Researcher: Which surface of the target does the binder cover? The target is a HicB family antitoxin from a type II toxin-antitoxin system of Ligilactobacillus sp. DJ3G5/DJ4M19, possibly just one domain, and the binder is a 92-residue minibinder.

Target: MKYTYYAVFHPNADGQVEVTFPELGVATYGENMTDAQREAHDALAGYLLVQEDTHSPIPEPTPREQITADSGDQVIAVTVDTENER

Starting binder: SGEEARELARLVVELAKKSPSKAEMLKRQISVMAKIMGPELEERAERIEEALEAGEPSAEDIAEFLAAFAESDDPQAQFSFAKQAKVVERQQ

Backbone model:
């Protein structure tokens, strides 16, 4: 099944990019933006597979307009198809 | 387990004391985790976040917070705990 959630990408002072999904209780990071996007995809995929396999509720995506981001942050849609992650 | 939560809490404190940047990262992680557990955990998270900002993190408070996730039957809480443990370990 295909899912799309917005993630907040926050460059930090160490040159890493922190990633948070506001409605999922999930955070990760990458060593750069390319790595952070891969980490965001993997984190979202892992979360969705757990919820599907346990038949647990999956929150509706937070609309972009309701997502708070600091100056310098990027808000990017992340799409996972759980059929491709099995 | 509560033992895993106590061990992770020690790593969190150690990482937070390495630099203000790491303390800020951990504060954001605590905030994100708290949102899936409800108002009681959000209040605990606020106290932990304030302590991180002050440079005085409490391993005991963090361990109690993390234990709520590690000991939960909720798969979302278990996933959140496991993911945060991996992040903290990689930052070491």
């Amino acid at each position: 099944m295909k899912y799309t959630y917005y993630a907040v990408f926050h460059p930090n002072a160490d040159g890493q990019v922190e990633v948070t999904f506001p409605e999922l209780g999930v955070a990760t990071y990458g060593e750069n933006m390319t790595d952070a996007q891969r980490e965001a995809h993997d984190a979202l995929a892992g979360y969705l597979l757990v919820q599907e396999d346990t038949h647990s509720p999956i929150p509706e995506p937070t609309p972009r307009e309701q997502i708070t981001a600091d100056s310098g942050d990027q808000v990017i849609a992340v799409t996972v198809d759980t059929e491709n992650e099995r | 387990s509560g033992e895993e939560a106590r061990e992770l809490a020690r790593l969190v404190v150690e990482l937070a004391k390495k630099s203000p940047s790491k303390a800020e990262m951990l504060k954001r992680q605590i905030s994100v985790m708290a949102k899936i557990m409800g108002p009681e955990l959000e209040e605990r998270a606020e106290r932990i976040e304030e302590a991180l900002e002050a440079g005085e993190p409490s391993a005991e408070d963090i361990a109690e917070f993390l234990a709520a996730f590690a000991e939960s039957d909720d798969p979302q809480a278990q996933f959140s705990f496991a993911k945060q443990a991996k992040v903290v370990e990689r930052q070491q």

Modeller: It covers several strands, their adjoining loops and a neighbouring helical face. Binder helix 2 lies over the strands and loops around the target's Asp14, Glu18 and Gly25, while helix 5 runs from the target's Thr54 and Tyr47 to its Tyr29. All structures and outcomes here are model predictions, so experiments could show something different.

Researcher: The first step is S21T. Should I worry that it harms binding?

Modeller: No, it is predicted to improve binding. Ser21, on binder helix 2, hydrogen bonds to the target's Asp14. Threonine gives up that bond and rests against both Asn12 and Asp14, so its extra methyl group may fit this loop more snugly. T21 joins the running best.

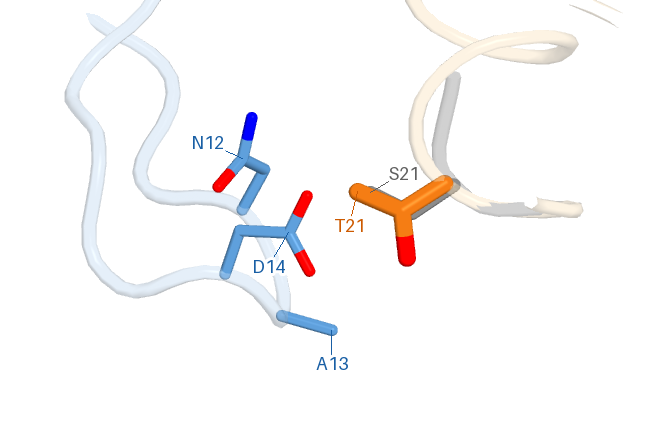
S21T beside the target's Asn12, Ala13 and Asp14, with the old side chain gray, the new one orange and target residues blue. Throughout, dashed lines are the polar contacts of just the one model drawn; the description keeps to bonds found in a majority of the models.

Researcher: What is your verdict on R44L?

Modeller: Neutral, with predicted binding about level. Position 44 is on binder helix 3, where neither arginine nor leucine keeps any contact with the target. Arg44 stays.

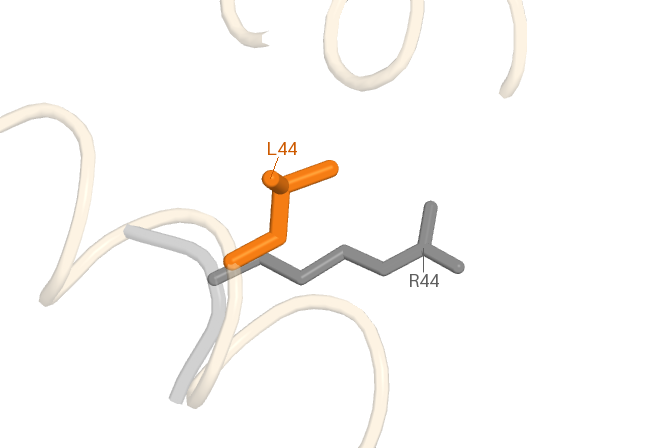
R44L, with no target residue near enough to draw.

Researcher: Tighter or looser after L41V+E43R?

Modeller: Tighter, in the prediction. Both positions are on helix 3 and make no lasting target contact before or after, while the binder's Val32 loses touch with the target's Val26. The contacts don't explain the gain, and neither mutation can be credited alone. Both are carried forward.

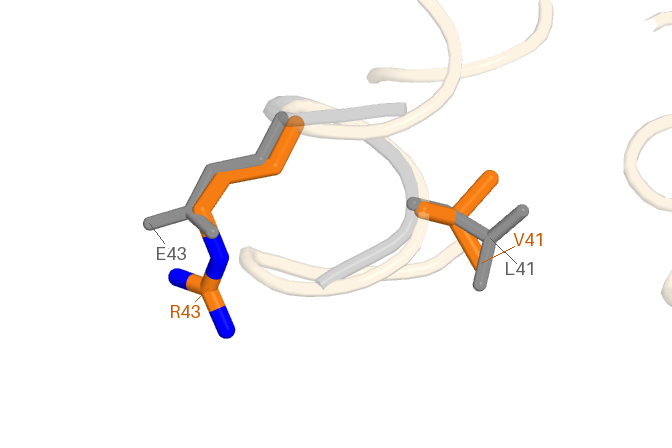
L41V+E43R, with no target residue within drawing range.

Researcher: How does T21W alter the interaction?

Modeller: It is predicted to weaken it greatly. Tryptophan lies against the target's Ala13 and Asp14, losing threonine's contact with Asn12, although the binder's Val32 regains Val26. I infer that this loop has room for a small branched side chain but accommodates a large ring poorly. Thr21 stays.

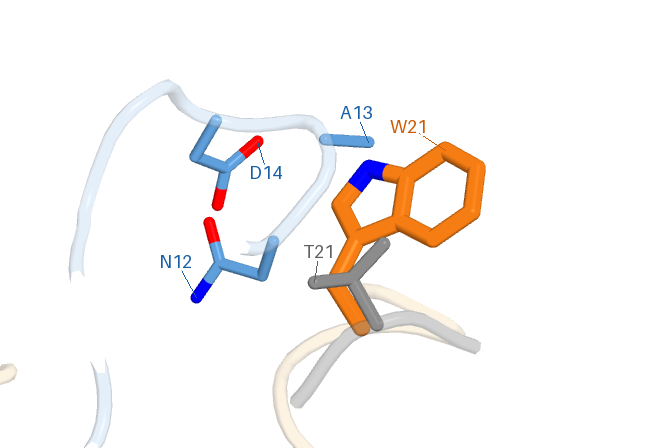
T21W with the target's Asn12, Ala13 and Asp14.

Researcher: Is F79M a risk to binding?

Modeller: Yes, predicted binding falls sharply. Phe79, on binder helix 5, nestles among the target's Val26, Gly46, Tyr47 and Val50, and methionine retains only Gly46. The binder's Ser80 also loses its hydrogen bond to the target's Gly25 backbone. Glycine, lacking a side chain, leaves a flat spot on a helix, which a ring probably covers better than a flexible chain. Phe79 stays.

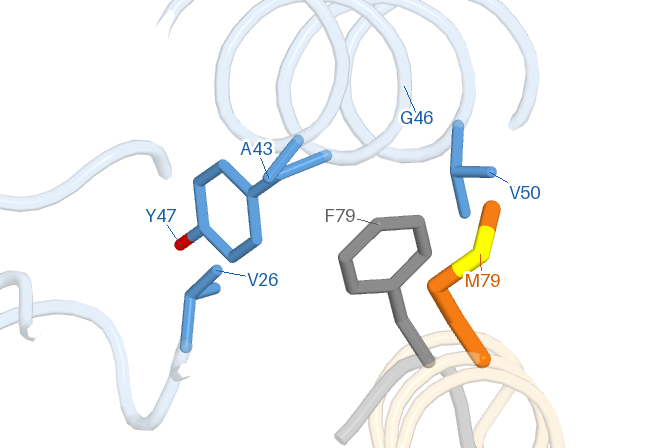
F79M among the target's Val26, Ala43, Gly46, Tyr47 and Val50.

Researcher: How do you judge R28Q+R90H?

Modeller: Very unfavourable for predicted binding. Arg28, on helix 2, leans on the target's His10 and forms a salt bridge with Glu18. Arg90, on helix 5, contacts the target's Tyr29 and pairs with Asp35 and Glu39. The variant cannot be placed reliably on the target, so its contacts are unknown. Losing positive charge at both acidic sites is a plausible cause, but I can't divide the blame. Both arginines stay.

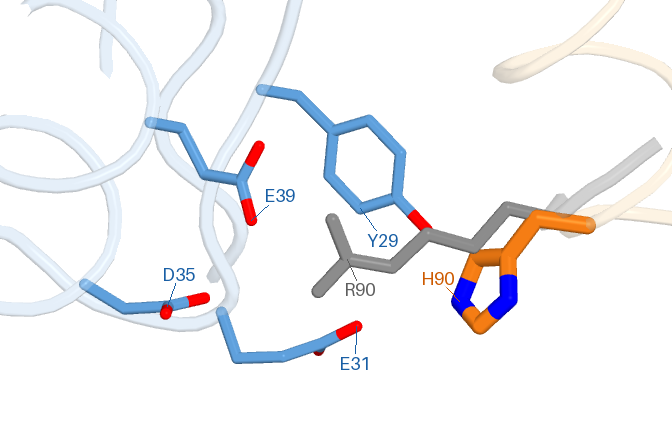
R90H, with the variant laid onto the earlier design's pose, near the target's Tyr29, Glu31, Asp35 and Glu39.

Researcher: Does R90Q+Q91L tighten or loosen binding?

Modeller: Neither, really, in the model. Position 90 loses its salt bridges and its hydrogen bond to the target's Tyr29, but also escapes the like charge of the target's Arg38. Position 91 loses its hydrogen bond to the target's Gln16. Both new side chains still lie against Tyr29, suggesting that covering this ring may matter more than those polar bonds. Neither mutation is kept.

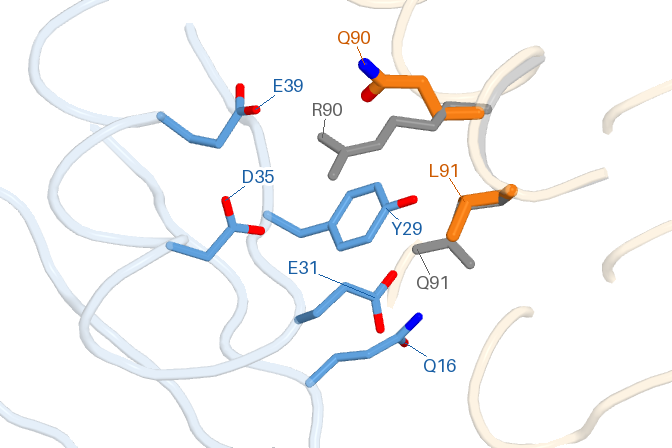
R90Q+Q91L with the target's Gln16, Tyr29, Glu31, Asp35 and Glu39.

Researcher: What does K22M+V32N do to the interaction?

Modeller: It is predicted to diminish it greatly. On helix 2, Lys22 has a salt bridge to the target's Asp14 and a hydrogen bond to Gln16, whereas methionine only grazes them. Asn32 keeps valine's contacts with the target's Thr20 and Gly25 and adds a hydrogen bond to the Val26 backbone. Burying an amide may cost more than that bond repays, though the two effects aren't separated. The pair is dropped.

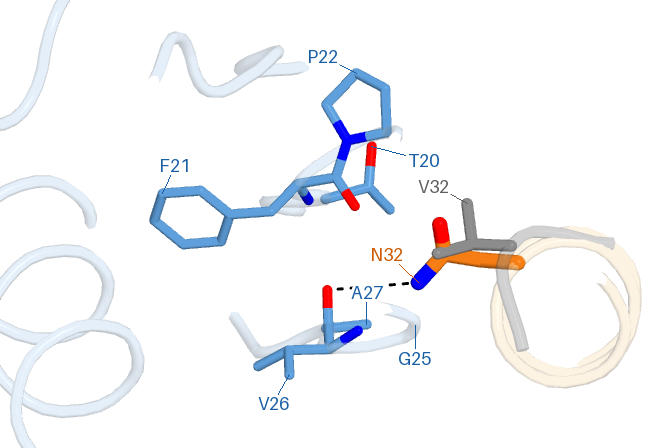
V32N with the target's Thr20, Phe21, Pro22, Gly25, Val26 and Ala27.

Researcher: Should Q91N worry me?

Modeller: Yes, binding is predicted to worsen. Like glutamine, asparagine hydrogen bonds to the target's Gln16 and touches Tyr29, so the contacts don't explain the loss. Leucine was tolerated here alongside R90Q, so perhaps a short polar side chain covers the ring less well. Gln91 stays.

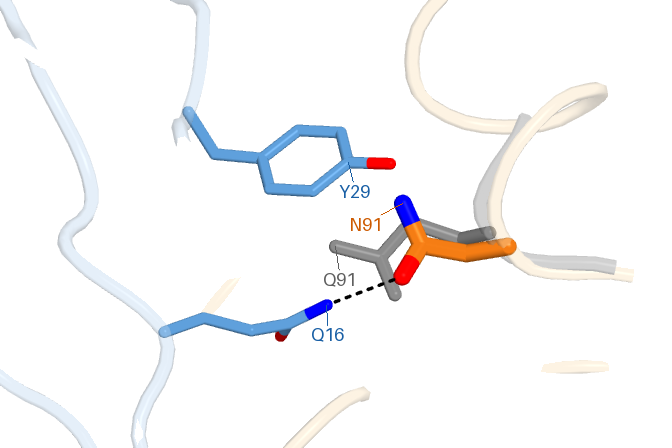
Q91N beside the target's Gln16 and Tyr29.

Researcher: Your verdict on K35W+F79I?

Modeller: Strongly unfavourable, as modelled. Lys35, on helix 2, only brushes the target's Pro22, and tryptophan settles against it. Ile79 keeps the target's Tyr47 and Val50 but loses Val26 and Gly46. That echoes the methionine result and hints that position 79 needs a ring, though Trp35 could contribute to the loss. Neither is kept.

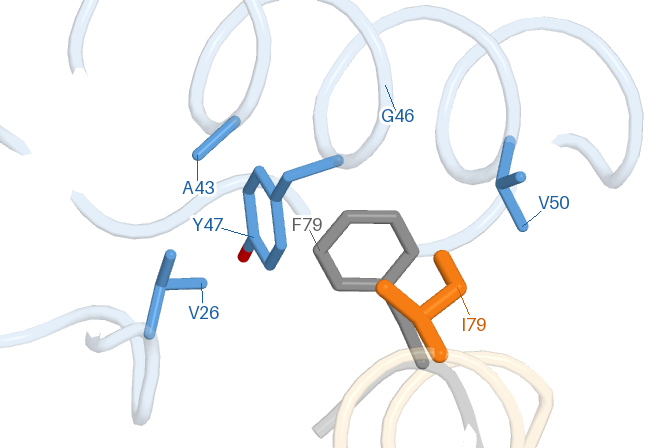
F79I among the target's Val26, Ala43, Gly46, Tyr47 and Val50.

Researcher: Tighter or looser with K35S+K83N?

Modeller: Tighter, by prediction. Ser35, like the lysine, just skims the target's Pro22. On helix 5, Lys83 rests on the target's Ala43, whereas asparagine hydrogen bonds to the Ala27 backbone. The binder's Gln76 also trades its bond to the target's Leu24 backbone for one to Tyr47, and its own backbone bonds to Gln51. A short amide suits exposed strand backbone, which could explain the gain, but neither mutation is isolated. Both enter the running best.

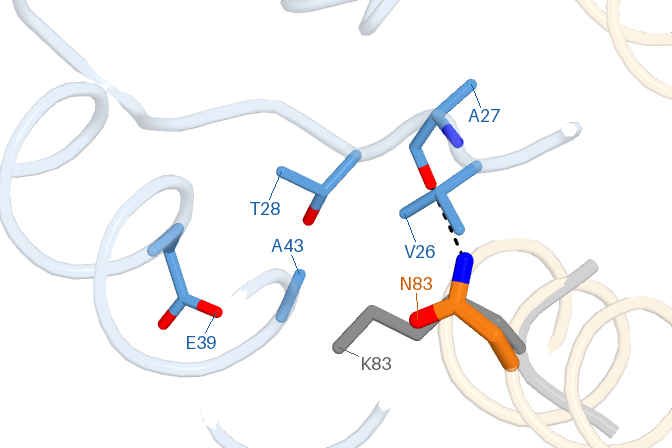
K83N with the target's Val26, Ala27, Thr28, Glu39 and Ala43.

Researcher: How does P75N+R90Q affect the interaction?

Modeller: It is predicted to weaken it severely. Pro75 sits against the target's Thr54, and Arg90 engages Tyr29, Asp35 and Glu39 toward the other end of helix 5. The variant has no dependable placement, so I can't describe its contacts. R90Q was tolerated earlier, but with Q91L and in a different background, so Asn75 can't simply be blamed. The running best stands.

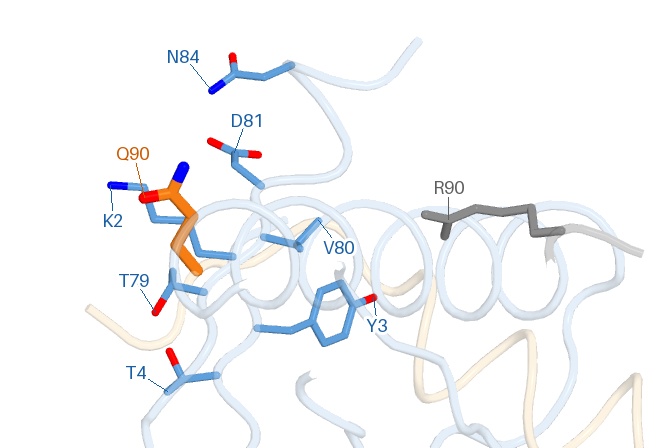
R90Q, with the variant laid onto the earlier design's pose, drawn with the target's Lys2, Tyr3, Thr4, Thr79, Val80, Asp81 and Asn84.

Researcher: Could K22V+F79W damage binding?

Modeller: Yes, predicted binding drops. Val22 loses lysine's bonds to the target's Asp14 and Gln16. Trp79 keeps phenylalanine's contacts and adds the target's Ala43 and Val50, but the binder's Ile36 comes away from the target's Leu24 and Gly25. The bigger ring may nudge helix 2 aside, or the lost lysine may be responsible. Both are discarded.

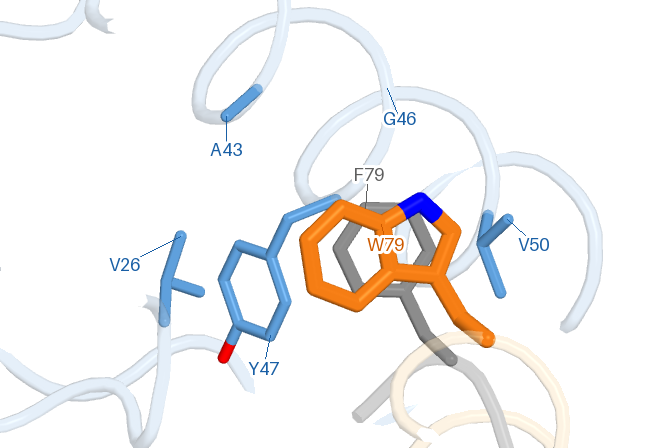
F79W among the target's Val26, Ala43, Gly46, Tyr47 and Val50.

Researcher: What verdict does Q29E+P75V get?

Modeller: Neutral, with computed binding about the same. On helix 2, Glu29 touches the target's Ala27 as glutamine does, and Val75 takes over proline's contact with the target's Thr54. Both seem to be adequate stand-ins, but neither is adopted.

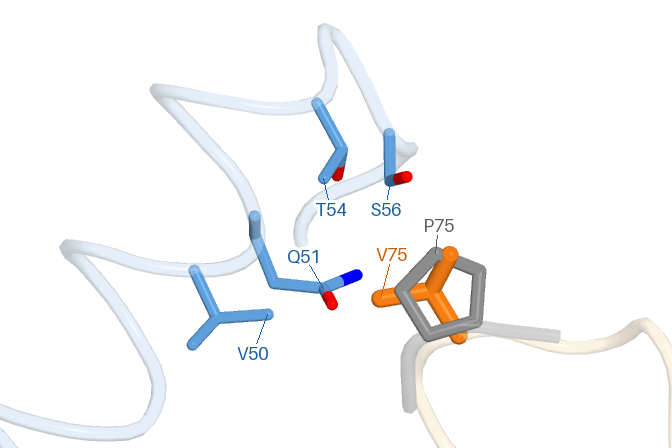
P75V near the target's Val50, Gln51, Thr54 and Ser56.

Researcher: Is binding tighter or looser after R28Y?

Modeller: Much looser, the model predicts. Tyrosine touches the target's Thr20, giving up arginine's contact with His10 and its salt bridge to Glu18. Further along helix 2, Gln29 and Ile36 lose their target contacts too. This mutation comes alone, so it is good evidence for Arg28, whose reach and charge probably anchor the helix. Arg28 stays.

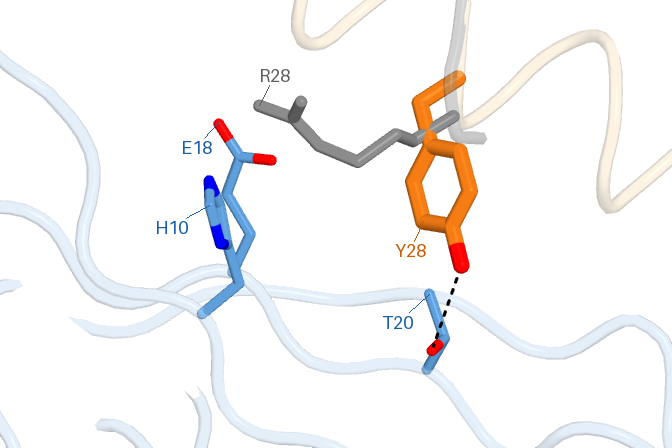
R28Y with the target's His10, Glu18 and Thr20.

Researcher: What effect does K22L+F79Y have on the interaction?

Modeller: It leaves the predicted interaction essentially unaltered. Leu22 has no lasting target contact. Tyr79 preserves the ring's contacts with the target's Val26, Gly46 and Tyr47, reaches Val50 and hydrogen bonds to the Ala43 backbone. Either Lys22 is dispensable or the tyrosine makes up for its loss. The running best is unchanged.

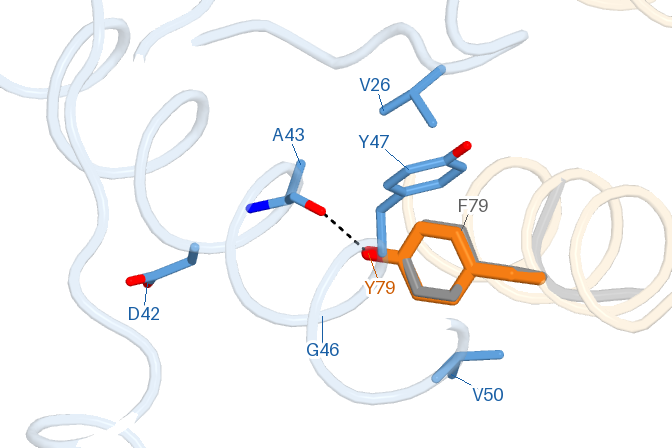
F79Y among the target's Val26, Asp42, Ala43, Gly46, Tyr47 and Val50.

Researcher: Need I be concerned about P75T?

Modeller: No, predicted binding hardly moves. Threonine keeps the contact with the target's Thr54 and adds hydrogen bonds to Gln51 and Ser56, while the binder's Gln76 swaps its backbone bond to Gln51 for a bond to the target's Leu24 backbone. Hydrogen bonds at an interface edge compete with water, which may be why they bring no gain. Pro75 stays.

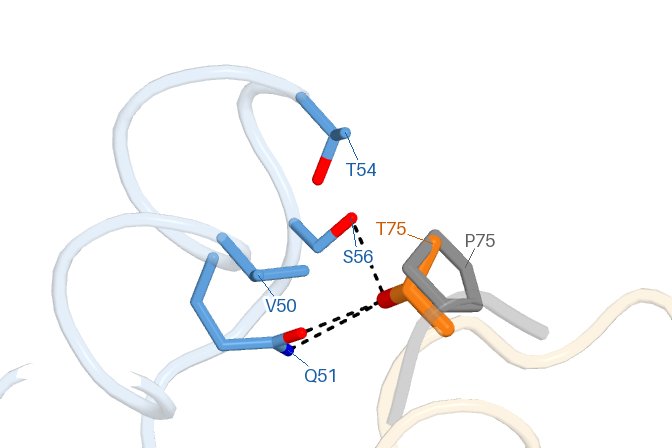
P75T near the target's Val50, Gln51, Thr54 and Ser56.

Researcher: And your verdict on V87A+R90L?

Modeller: Very unfavourable for predicted binding. Val87, on helix 5, covers the target's Thr28 and Tyr29, and Arg90 also lies on Tyr29. Alanine and leucine make only glancing contact with that ring, and the salt bridges to the target's Asp35 and Glu39 vanish. Since R90Q+Q91L lost those bridges harmlessly, uncovering Tyr29 seems the likelier cause, though neither mutation is isolated. Both are dropped.

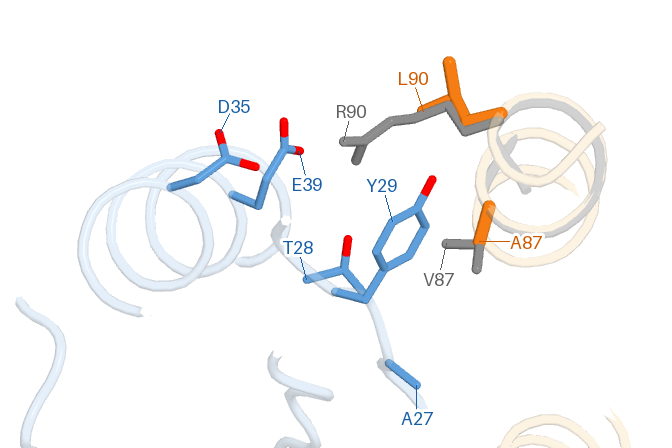
V87A+R90L with the target's Ala27, Thr28, Tyr29, Asp35 and Glu39.

Researcher: Which design comes out best overall?

Modeller: The one carrying S21T+K35S+L41V+E43R+K83N. It is predicted to bind far better than the start, and its interface is modelled with confidence.

Final binder: SGEEARELARLVVELAKKSPTKAEMLKRQISVMASIMGPEVERRAERIEEALEAGEPSAEDIAEFLAAFAESDDPQAQFSFANQAKVVERQQ

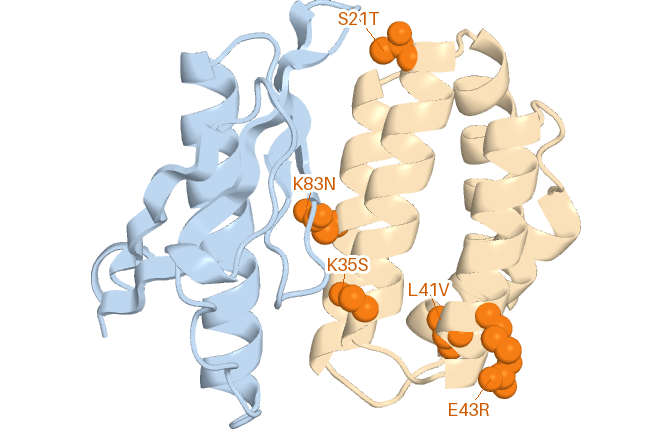
The whole final complex, with the target pale blue, the binder pale orange and side chains that differ from the start as orange spheres.

Researcher: So what does this target want from a binder?

Modeller: On binder helix 2, the predictions favor a small threonine at 21 against the target's Asn12 and Asp14, and arginine at 28 paired with its Glu18. Less certainly, they favor valine at 32 over the target's Thr20 and Gly25. On helix 5, they favor phenylalanine at 79, or possibly tyrosine, over the target's Val26, Gly46 and Tyr47. They also favor keeping the target's Tyr29 covered with Val87 and sizeable side chains at 90 and 91. Asn83, bonded to the target's Ala27 backbone, is supported only together with Ser35, and Val41 with Arg43 helps for reasons the contacts don't reveal.

The predictions argue against tryptophan at 21, tyrosine at 28, non-aromatic replacements at 79 and shortening Gln91 to asparagine. Extra hydrogen bonds alone are no promise of improvement, as threonine at 75 shows.